# Editing a nanobody against a bacterial antibiotic biosynthesis monooxygenase

The nanobody covers a mostly helical surface on its target, a bacterial antibiotic biosynthesis monooxygenase. Leucines, alanines and two phenylalanines make much of this patch nonpolar, with arginine, glutamate and lysine among them.

Target sequence: MIYGVVSVRVKAGKLREFLELFKSNAITVRQEKGCIQYIPVVDIDVSLPIQALDKNVVTILETWESLAALRDHFATPHMAAYFKKEKDLIEGVSLKMLQEA

Starting nanobody: QVQLVETGGGLVQAGGSLRLSCAASGNIKGIIEMGWFRQAPGKQRELVAAIFLDELIKYADSVKGRFTISRDNTKGSVYLQMNSLKPEDTAVYYCAAWDVWAGSTGYNYWGRGTQVTVSS

Backbone model:
């Protein structure tokens, strides 16, 4: 099991458009062999003193059966099309690739 | 944009070793895989070795056990250690990188190549 946590900083005013693009593509991604989880999430404010909040960040929770499955995901035509479209909607991306400890 | 520069090619006797280096410069944040390809005269370019996210490594069958790909996490460099070289390894070796934001499903950036010549 490979876990991914992707932080996407979305351009001001582009959040709705980004989520529509991501969710449309995610329907196809979830049908990929080895995709276990692929879901966009946003912050909720639960008023904990240590909680960090960022309105313009969408967090992507991903789970893949293997690194090979993750590589196949990047190689799909729908991901190439997605990356081309997302360029205009985002300011930055950071990725954490994780395994169970 | 990304630029790739290979070094370390040359002439070597059969059974010898060479170490190829590839330095990546420019905006490398989108690179998820780097690899080495080779092309001999009259043949198609072929994958020699690739490394995905510093974890998943693939080798051509013809080089398994003789070649080792590695990456320097701090420099954006990829290396190919070539041991037990054979005349059939003679080719131009190319460094390549796959940048997801370059809009393709495979390698988008290529070096100019470095000649490796293995004499018998």
């Amino acid at each position: 099991m490979i876990y991914g946590v992707v932080s996407v900083r979305v351009k001001a005013g582009k959040l709705r458009e980004f989520l529509e693009l991501f969710k449309s593509n995610a329907i196809t991604v979830r049908q990929e062999k080895g995709c276990i989880q692929y879901i966009p999430v946003v912050d909720i404010d639960v008023s904990l003193p240590i909680q960090a909040l960022d309105k313009n960040v969408v967090t992507i929770l991903e789970t893949w059966e293997s690194l090979a499955a993750l590589r196949d995901h990047f190689a799909t035509p729908h991901m190439a099309a997605y990356f081309k479209k997302e360029k205009d909607l985002i300011e930055g991306v950071s990725l954490k690739m994780l395994q169970e400890a | 944009q990304v630029q790739l520069v290979e070094t370390g090619g040359g002439l070597v006797q059969a059974g010898g070793s060479l170490r190829l280096s590839c330095a990546a410069s420019g905006n490398i944040k989108g690179i998820i895989e780097m690899g080495w390809f080779r092309q001999a005269p009259g043949k198609q370019r072929e994958l020699v070795a690739a490394i995905f996210l510093d974890e998943l490594i693939k080798y051509a069958d013809s080089v398994k056990g003789r070649f080792t790909i590695s990456r320097d996490n701090t420099k954006g460099s990829v290396y190919l250690q070539m041991n037990s070289l054979k005349p059939e390894d003679t080719a131009v070796y190319y460094c390549a990188a796959w940048d997801v934001w370059a809009g393709s499903t495979g390698y988008n950036y290529w070096g100019r190549g470095t000649q490796v010549t293995v004499s018998s």

Numbering runs sequentially along each chain and follows no antibody scheme. Residues belong to the binder unless marked as the target's. At the start, CDR2 lies over target L67 to F74, CDR1 meets target R71 and F74, and CDR3 extends from there to target F83, E86, K87 and V93. All structures and binding changes here are computed predictions, with nothing measured.

## 1. L56->M

L56 in CDR2 rests against target L67 and A68. Methionine is predicted to be tolerated without a gain, so the starting sequence remains the working design. M56 keeps both contacts and also reaches target R71. Either nonpolar side chain appears adequate here.

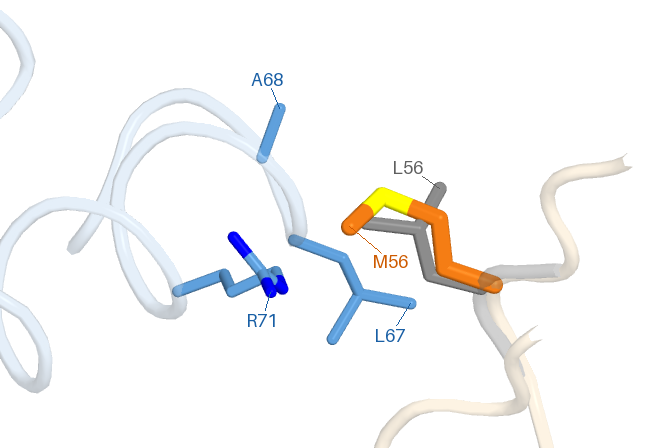
L56->M beside target L67, A68 and R71, with the old side chain gray, the new one orange and target residues blue. Dashes in these pictures mark polar contacts in a single prediction; only those that persist from model to model count as bonds in the text.

## 2. V100->L

V100 in CDR3 touches target F74 and F83. The variant ranks about level with the working design, and valine stays. Leucine meets the same two rings, which suggests room for an extra carbon but little to gain from it.

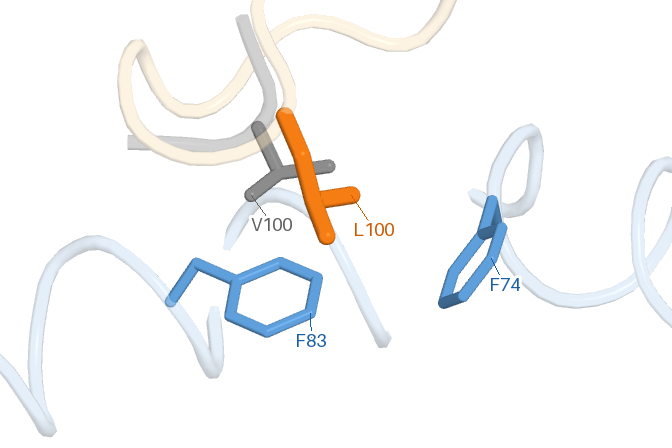
V100->L with target F74 and F83.

## 3. W101->Y and G106->S

In CDR3, W101 lies against target F83 and V93, with a hydrogen bond to target E86 and a backbone hydrogen bond to target K87. G106 makes no lasting contact. The pair is predicted to improve binding, and both edits enter the working design. Y101 retains only the contact with target F83, and S106 finds no steady partner. The contacts do not explain the gain, and neither edit can be credited alone.

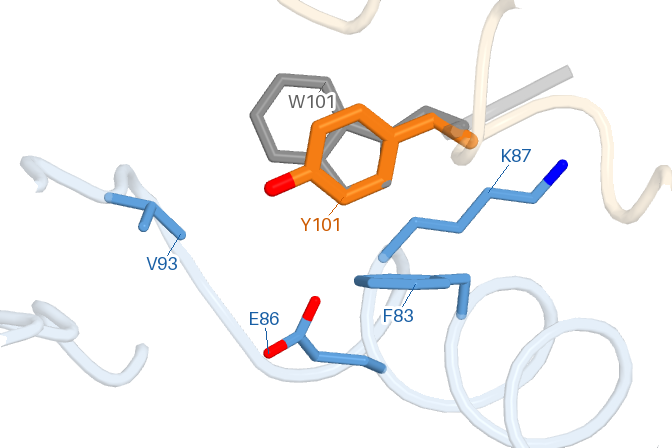
W101->Y with target F83, E86, K87 and V93.

## 4. G103->L

G103 in CDR3 only grazes target A80 and K84. The leucine variant is expected to be a much weaker binder and is dropped. L103 does settle against target K84, but its bulk may crowd the helix, or the loop may need a backbone shape that favors glycine.

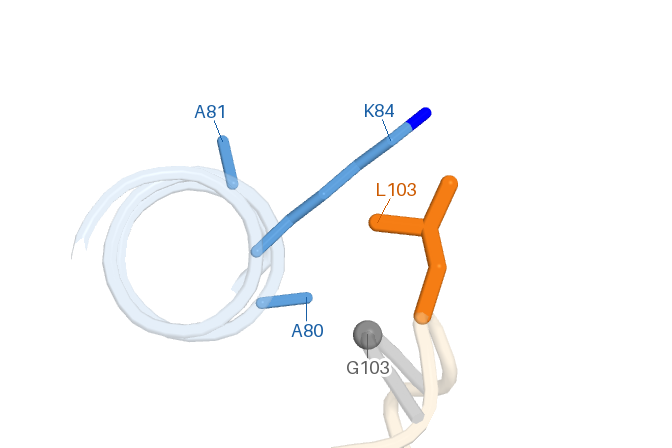
G103->L with target A80, A81 and K84.

## 5. W98->F and V100->L

W98 in CDR3 covers target R71, F74 and A75, while V100 meets target F74 and F83. Together the edits are predicted to impair binding, and neither is kept. Both positions retain their partners, and T105 gains a contact with target P77. Since V100->L alone is neutral in trial 2, the smaller ring at 98 is the likelier cause, perhaps because it buries less surface.

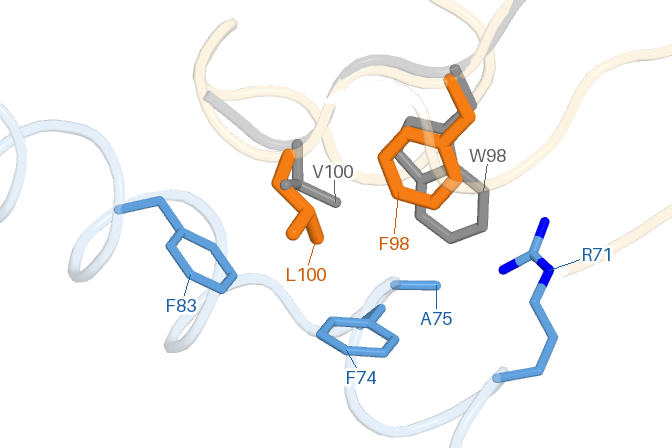
W98->F and V100->L with target R71, F74, A75 and F83.

## 6. L53->N and L56->E

In CDR2, L53 brushes target L70, and L56 now sits against target A68. This variant ranks far lower and is set aside. Its position on the target is uncertain, so no new contacts can be assigned. Two polar replacements probably suit this nonpolar stretch poorly, though the trial cannot separate their effects.

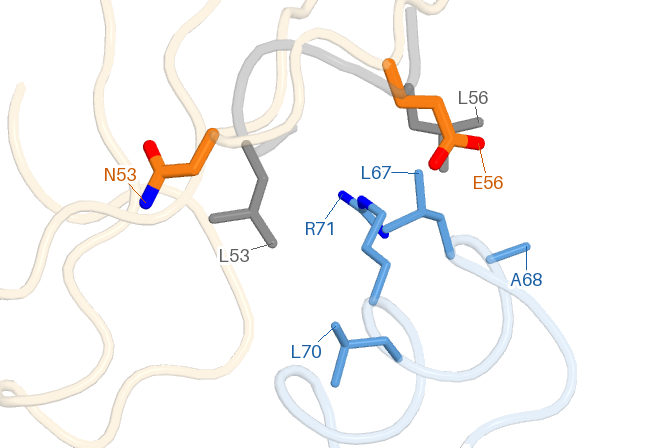
L53->N and L56->E, overlaid on the earlier design's pose, with target L67, A68, L70 and R71.

## 7. E33->R

E33 in CDR1 forms a salt bridge with target R71. Reversing its charge is predicted to be severely damaging, so glutamate stays. No reliable binding pose emerges. The likely reason is that an attractive pair gives way to two positive charges facing each other.

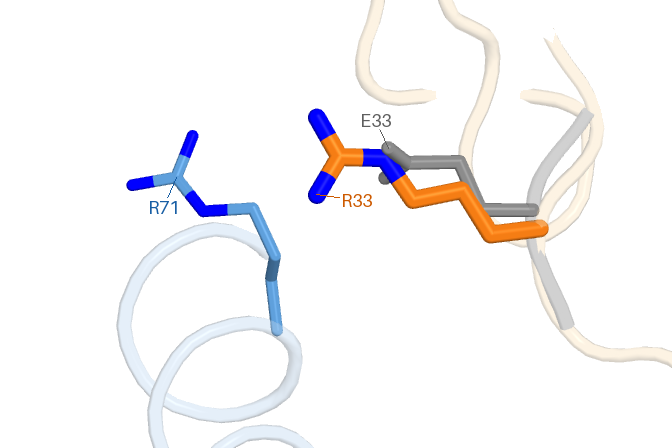
E33->R with target R71.

## 8. L56->E

L56, which contacts target A68, now changes alone. The edit is expected to reduce affinity sharply and is discarded. E56 only skims target L67, A68 and R71, although Y101 gains a hydrogen bond to target E86 and a contact with target I90. A carboxylate is probably costly to bury where leucine and methionine both fit. This edit could by itself account for the loss in trial 6.

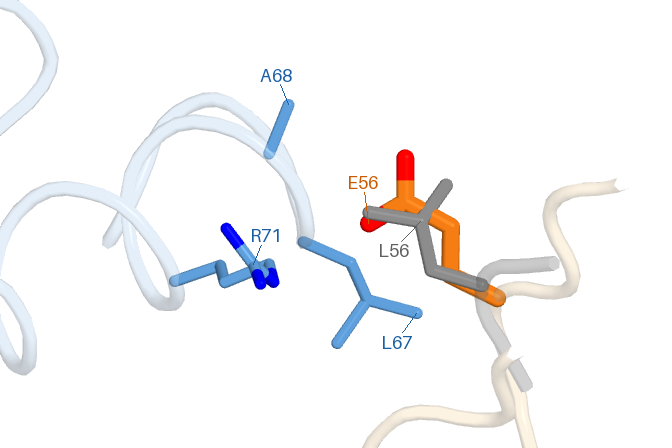
L56->E with target L67, A68 and R71.

## 9. F52->K and L53->Y

F52 in CDR2 nestles among target L70, R71 and F74, while L53 lightly touches target L70. The double edit is predicted to impair binding greatly and is not kept. The variant cannot be placed with confidence. Lysine removes an aromatic ring and brings positive charge near target R71, a plausible cause, but the tyrosine may contribute too.

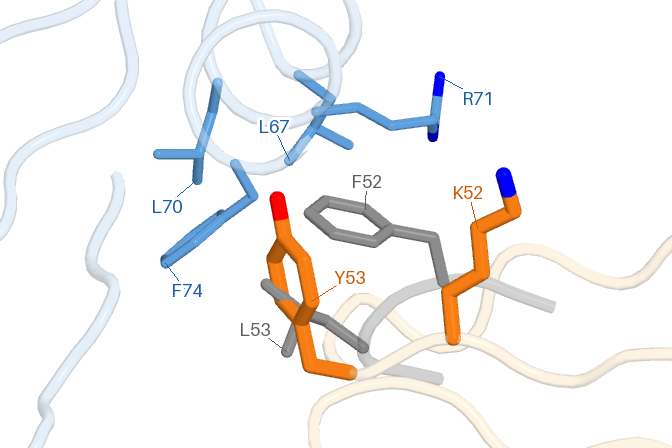
F52->K and L53->Y with target L67, L70, R71 and F74.

## 10. T105->S and S106->E

In CDR3, T105 touches target A75, and S106 has no stable partner. Predicted binding is essentially unchanged, and the working design stands. S105 loses its contact, while E106 forms a salt bridge with target R71. Y101 also gains a hydrogen bond to target E86 and leans on target K87. Gains and losses may cancel, or a second acid may add little beside an arginine that E33 already pairs with.

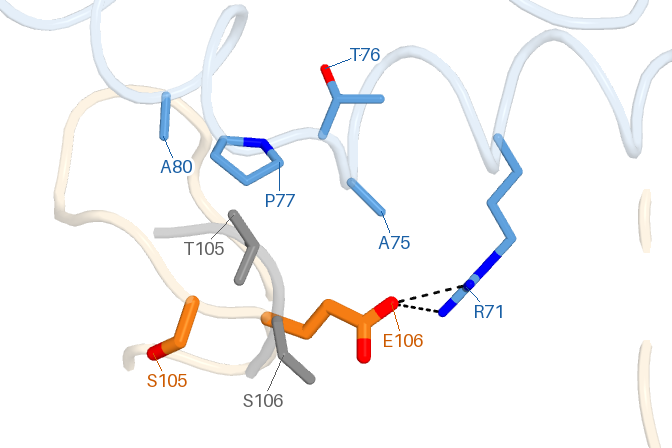
T105->S and S106->E with target R71, A75, T76, P77 and A80.

## 11. S104->G

S104 in CDR3 makes only marginal contact with target A80. Removing its side chain is predicted to be advantageous, and G104 joins the working design. Glycine touches that alanine just as lightly, but Y101 now lies against target K87, forms a backbone hydrogen bond to it, and hydrogen-bonds to target E86. Added backbone freedom may let the loop seat its tyrosine better.

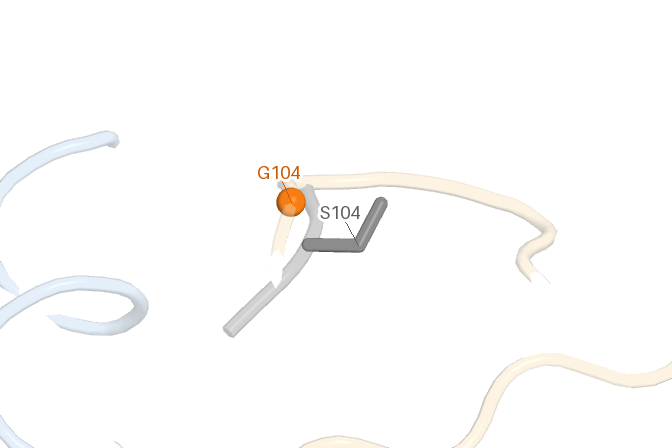
S104->G, with no target residue near enough to draw.

## 12. F52->Y and W98->F

F52 and W98 share target R71 and F74, with F52 also touching target L70 and W98 target A75. With both edits, the nanobody is expected to be a far weaker binder, and both are dropped. No dependable pose is found. The added hydroxyl may fit poorly in a nonpolar site while the smaller ring at 98 loosens the packing, but their shares are unknown.

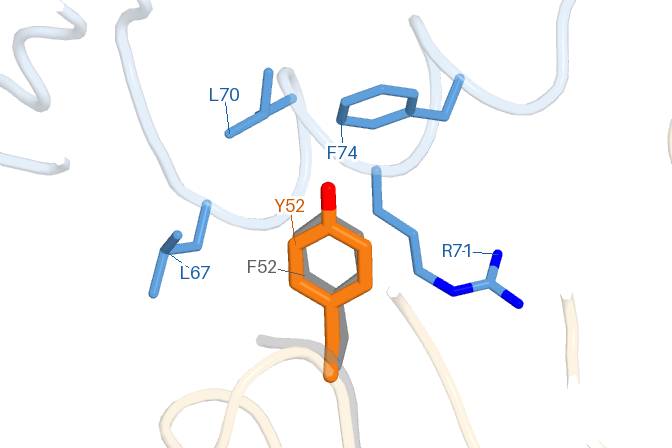
F52->Y, overlaid on the earlier design's pose, with target L67, L70, R71 and F74.

## 13. T105->Y

T105 makes a single contact, with target A75. The tyrosine variant ranks lower, so threonine remains. Y105 spreads across target A75, P77 and A80, while L56 loses touch with target A68. The large ring may shift the nanobody, adding contact in CDR3 at the expense of CDR2.

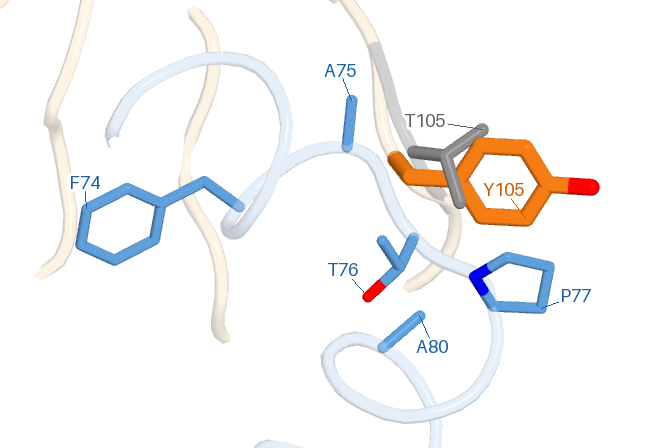
T105->Y with target F74, A75, T76, P77 and A80.

## 14. Y101->S

Y101 lies against target F83 and K87 and makes hydrogen bonds with target E86 and K87. Serine is expected to reduce affinity and is not carried forward. Only the backbone hydrogen bond to target K87 survives. The side chain is probably too short to replace either the ring's packing or the reach of its hydroxyl.

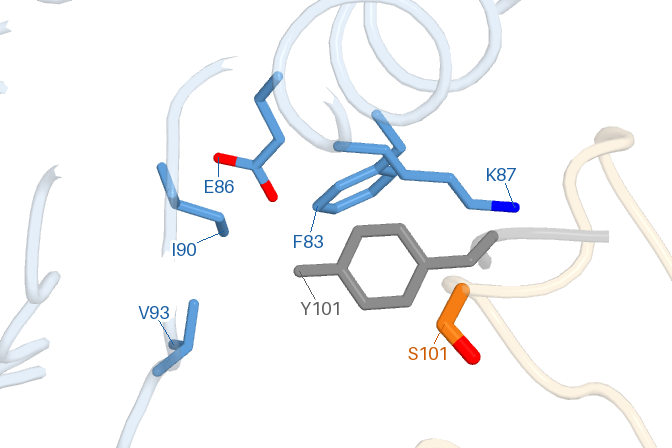
Y101->S with target F83, E86, K87, I90 and V93.

## 15. E33->A

This edit removes the charge that pairs E33 with target R71. It is predicted to impair binding, and the working design keeps glutamate. A33 has no steady contact, and Y101 loses its backbone hydrogen bond to target K87. The penalty is milder than with arginine, consistent with losing an attraction without adding repulsion.

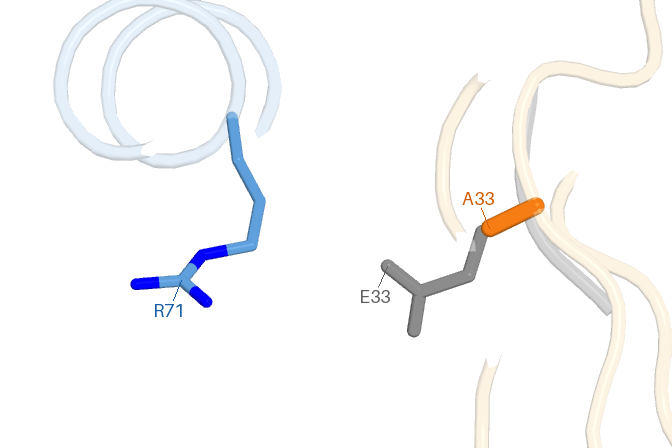
E33->A with target R71.

## 16. D54->G

D54 sits in CDR2 without any persistent target contact. Glycine here is expected to enhance affinity and becomes part of the working design. G54 has no steady partner either, so the contacts offer no explanation. One possibility is that glycine eases the turn between F52 and L56.

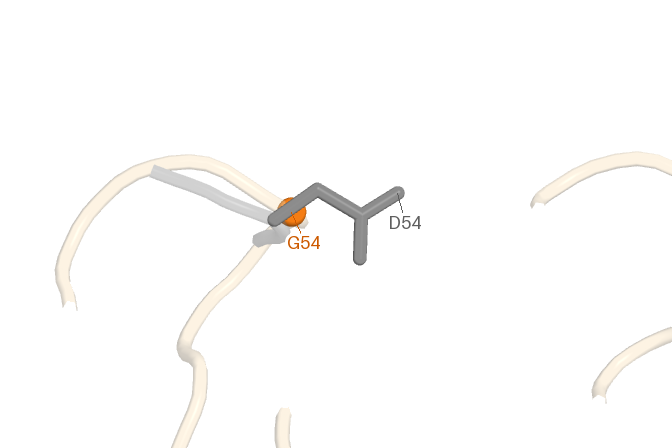
D54->G, with no target residue close enough to show.

## 17. F52->T and W98->Q

Between them, F52 and W98 cover target L70, R71, F74 and A75. Replacing both with smaller polar residues is predicted to be highly damaging, and the edits are discarded. The modelled complex is too uncertain to read contacts from. Losing both rings probably strips much of the nonpolar core from the interface, though neither edit is isolated.

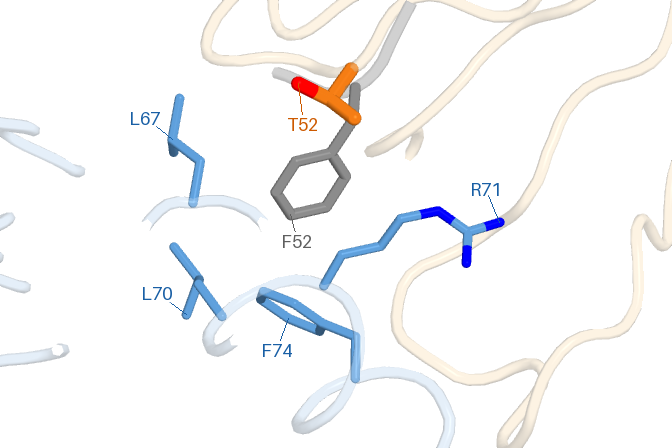
F52->T, overlaid on the earlier design's pose, with target L67, L70, R71 and F74.

## 18. I32->T

I32 in CDR1 presses against target F74. The variant ranks far lower, and isoleucine stays. T32 still touches that ring, and L56 gains a contact with target R71, so the contacts alone do not explain the loss. A shorter side chain bearing a hydroxyl may cover the phenylalanine less well.

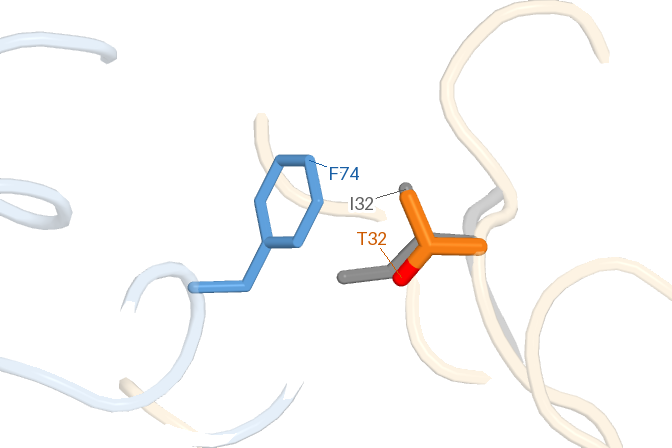
I32->T with target F74.

## The final design

The best design is the one from trial 16, carrying D54->G, W101->Y, S104->G and G106->S. It ranks far higher than the start, and its interface is predicted with confidence.

Final nanobody: QVQLVETGGGLVQAGGSLRLSCAASGNIKGIIEMGWFRQAPGKQRELVAAIFLGELIKYADSVKGRFTISRDNTKGSVYLQMNSLKPEDTAVYYCAAWDVYAGGTSYNYWGRGTQVTVSS

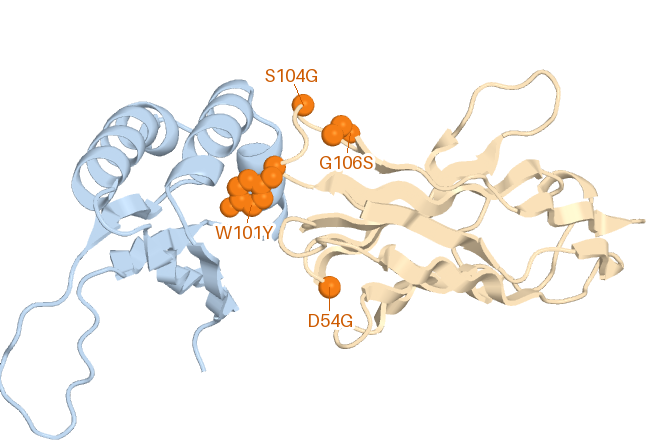
The final complex, with the target pale blue, the binder pale orange and side chains that differ from the start as orange spheres.

## What this target wants from a binder

The predictions favor a nonpolar cluster around target F74: isoleucine at 32, phenylalanine at 52, tryptophan at 98, and valine or leucine at 100. The evidence for 52 and 98 comes only from paired edits. Beside this cluster, they favor glutamate at 33 to pair with target R71, and leucine or methionine at 56 over target L67 and A68. At the other end, tyrosine at 101 supplies a ring for target F83 and hydrogen bonds to target E86 and K87.

In the surrounding loops, the predictions favor glycine at 54, 103 and 104 and a small residue at 105. They disfavor removing or reversing the charge at 33, a polar residue at 32, an acid at 56, a short side chain at 101, and bulk at 103 or 105, even when that bulk adds contacts.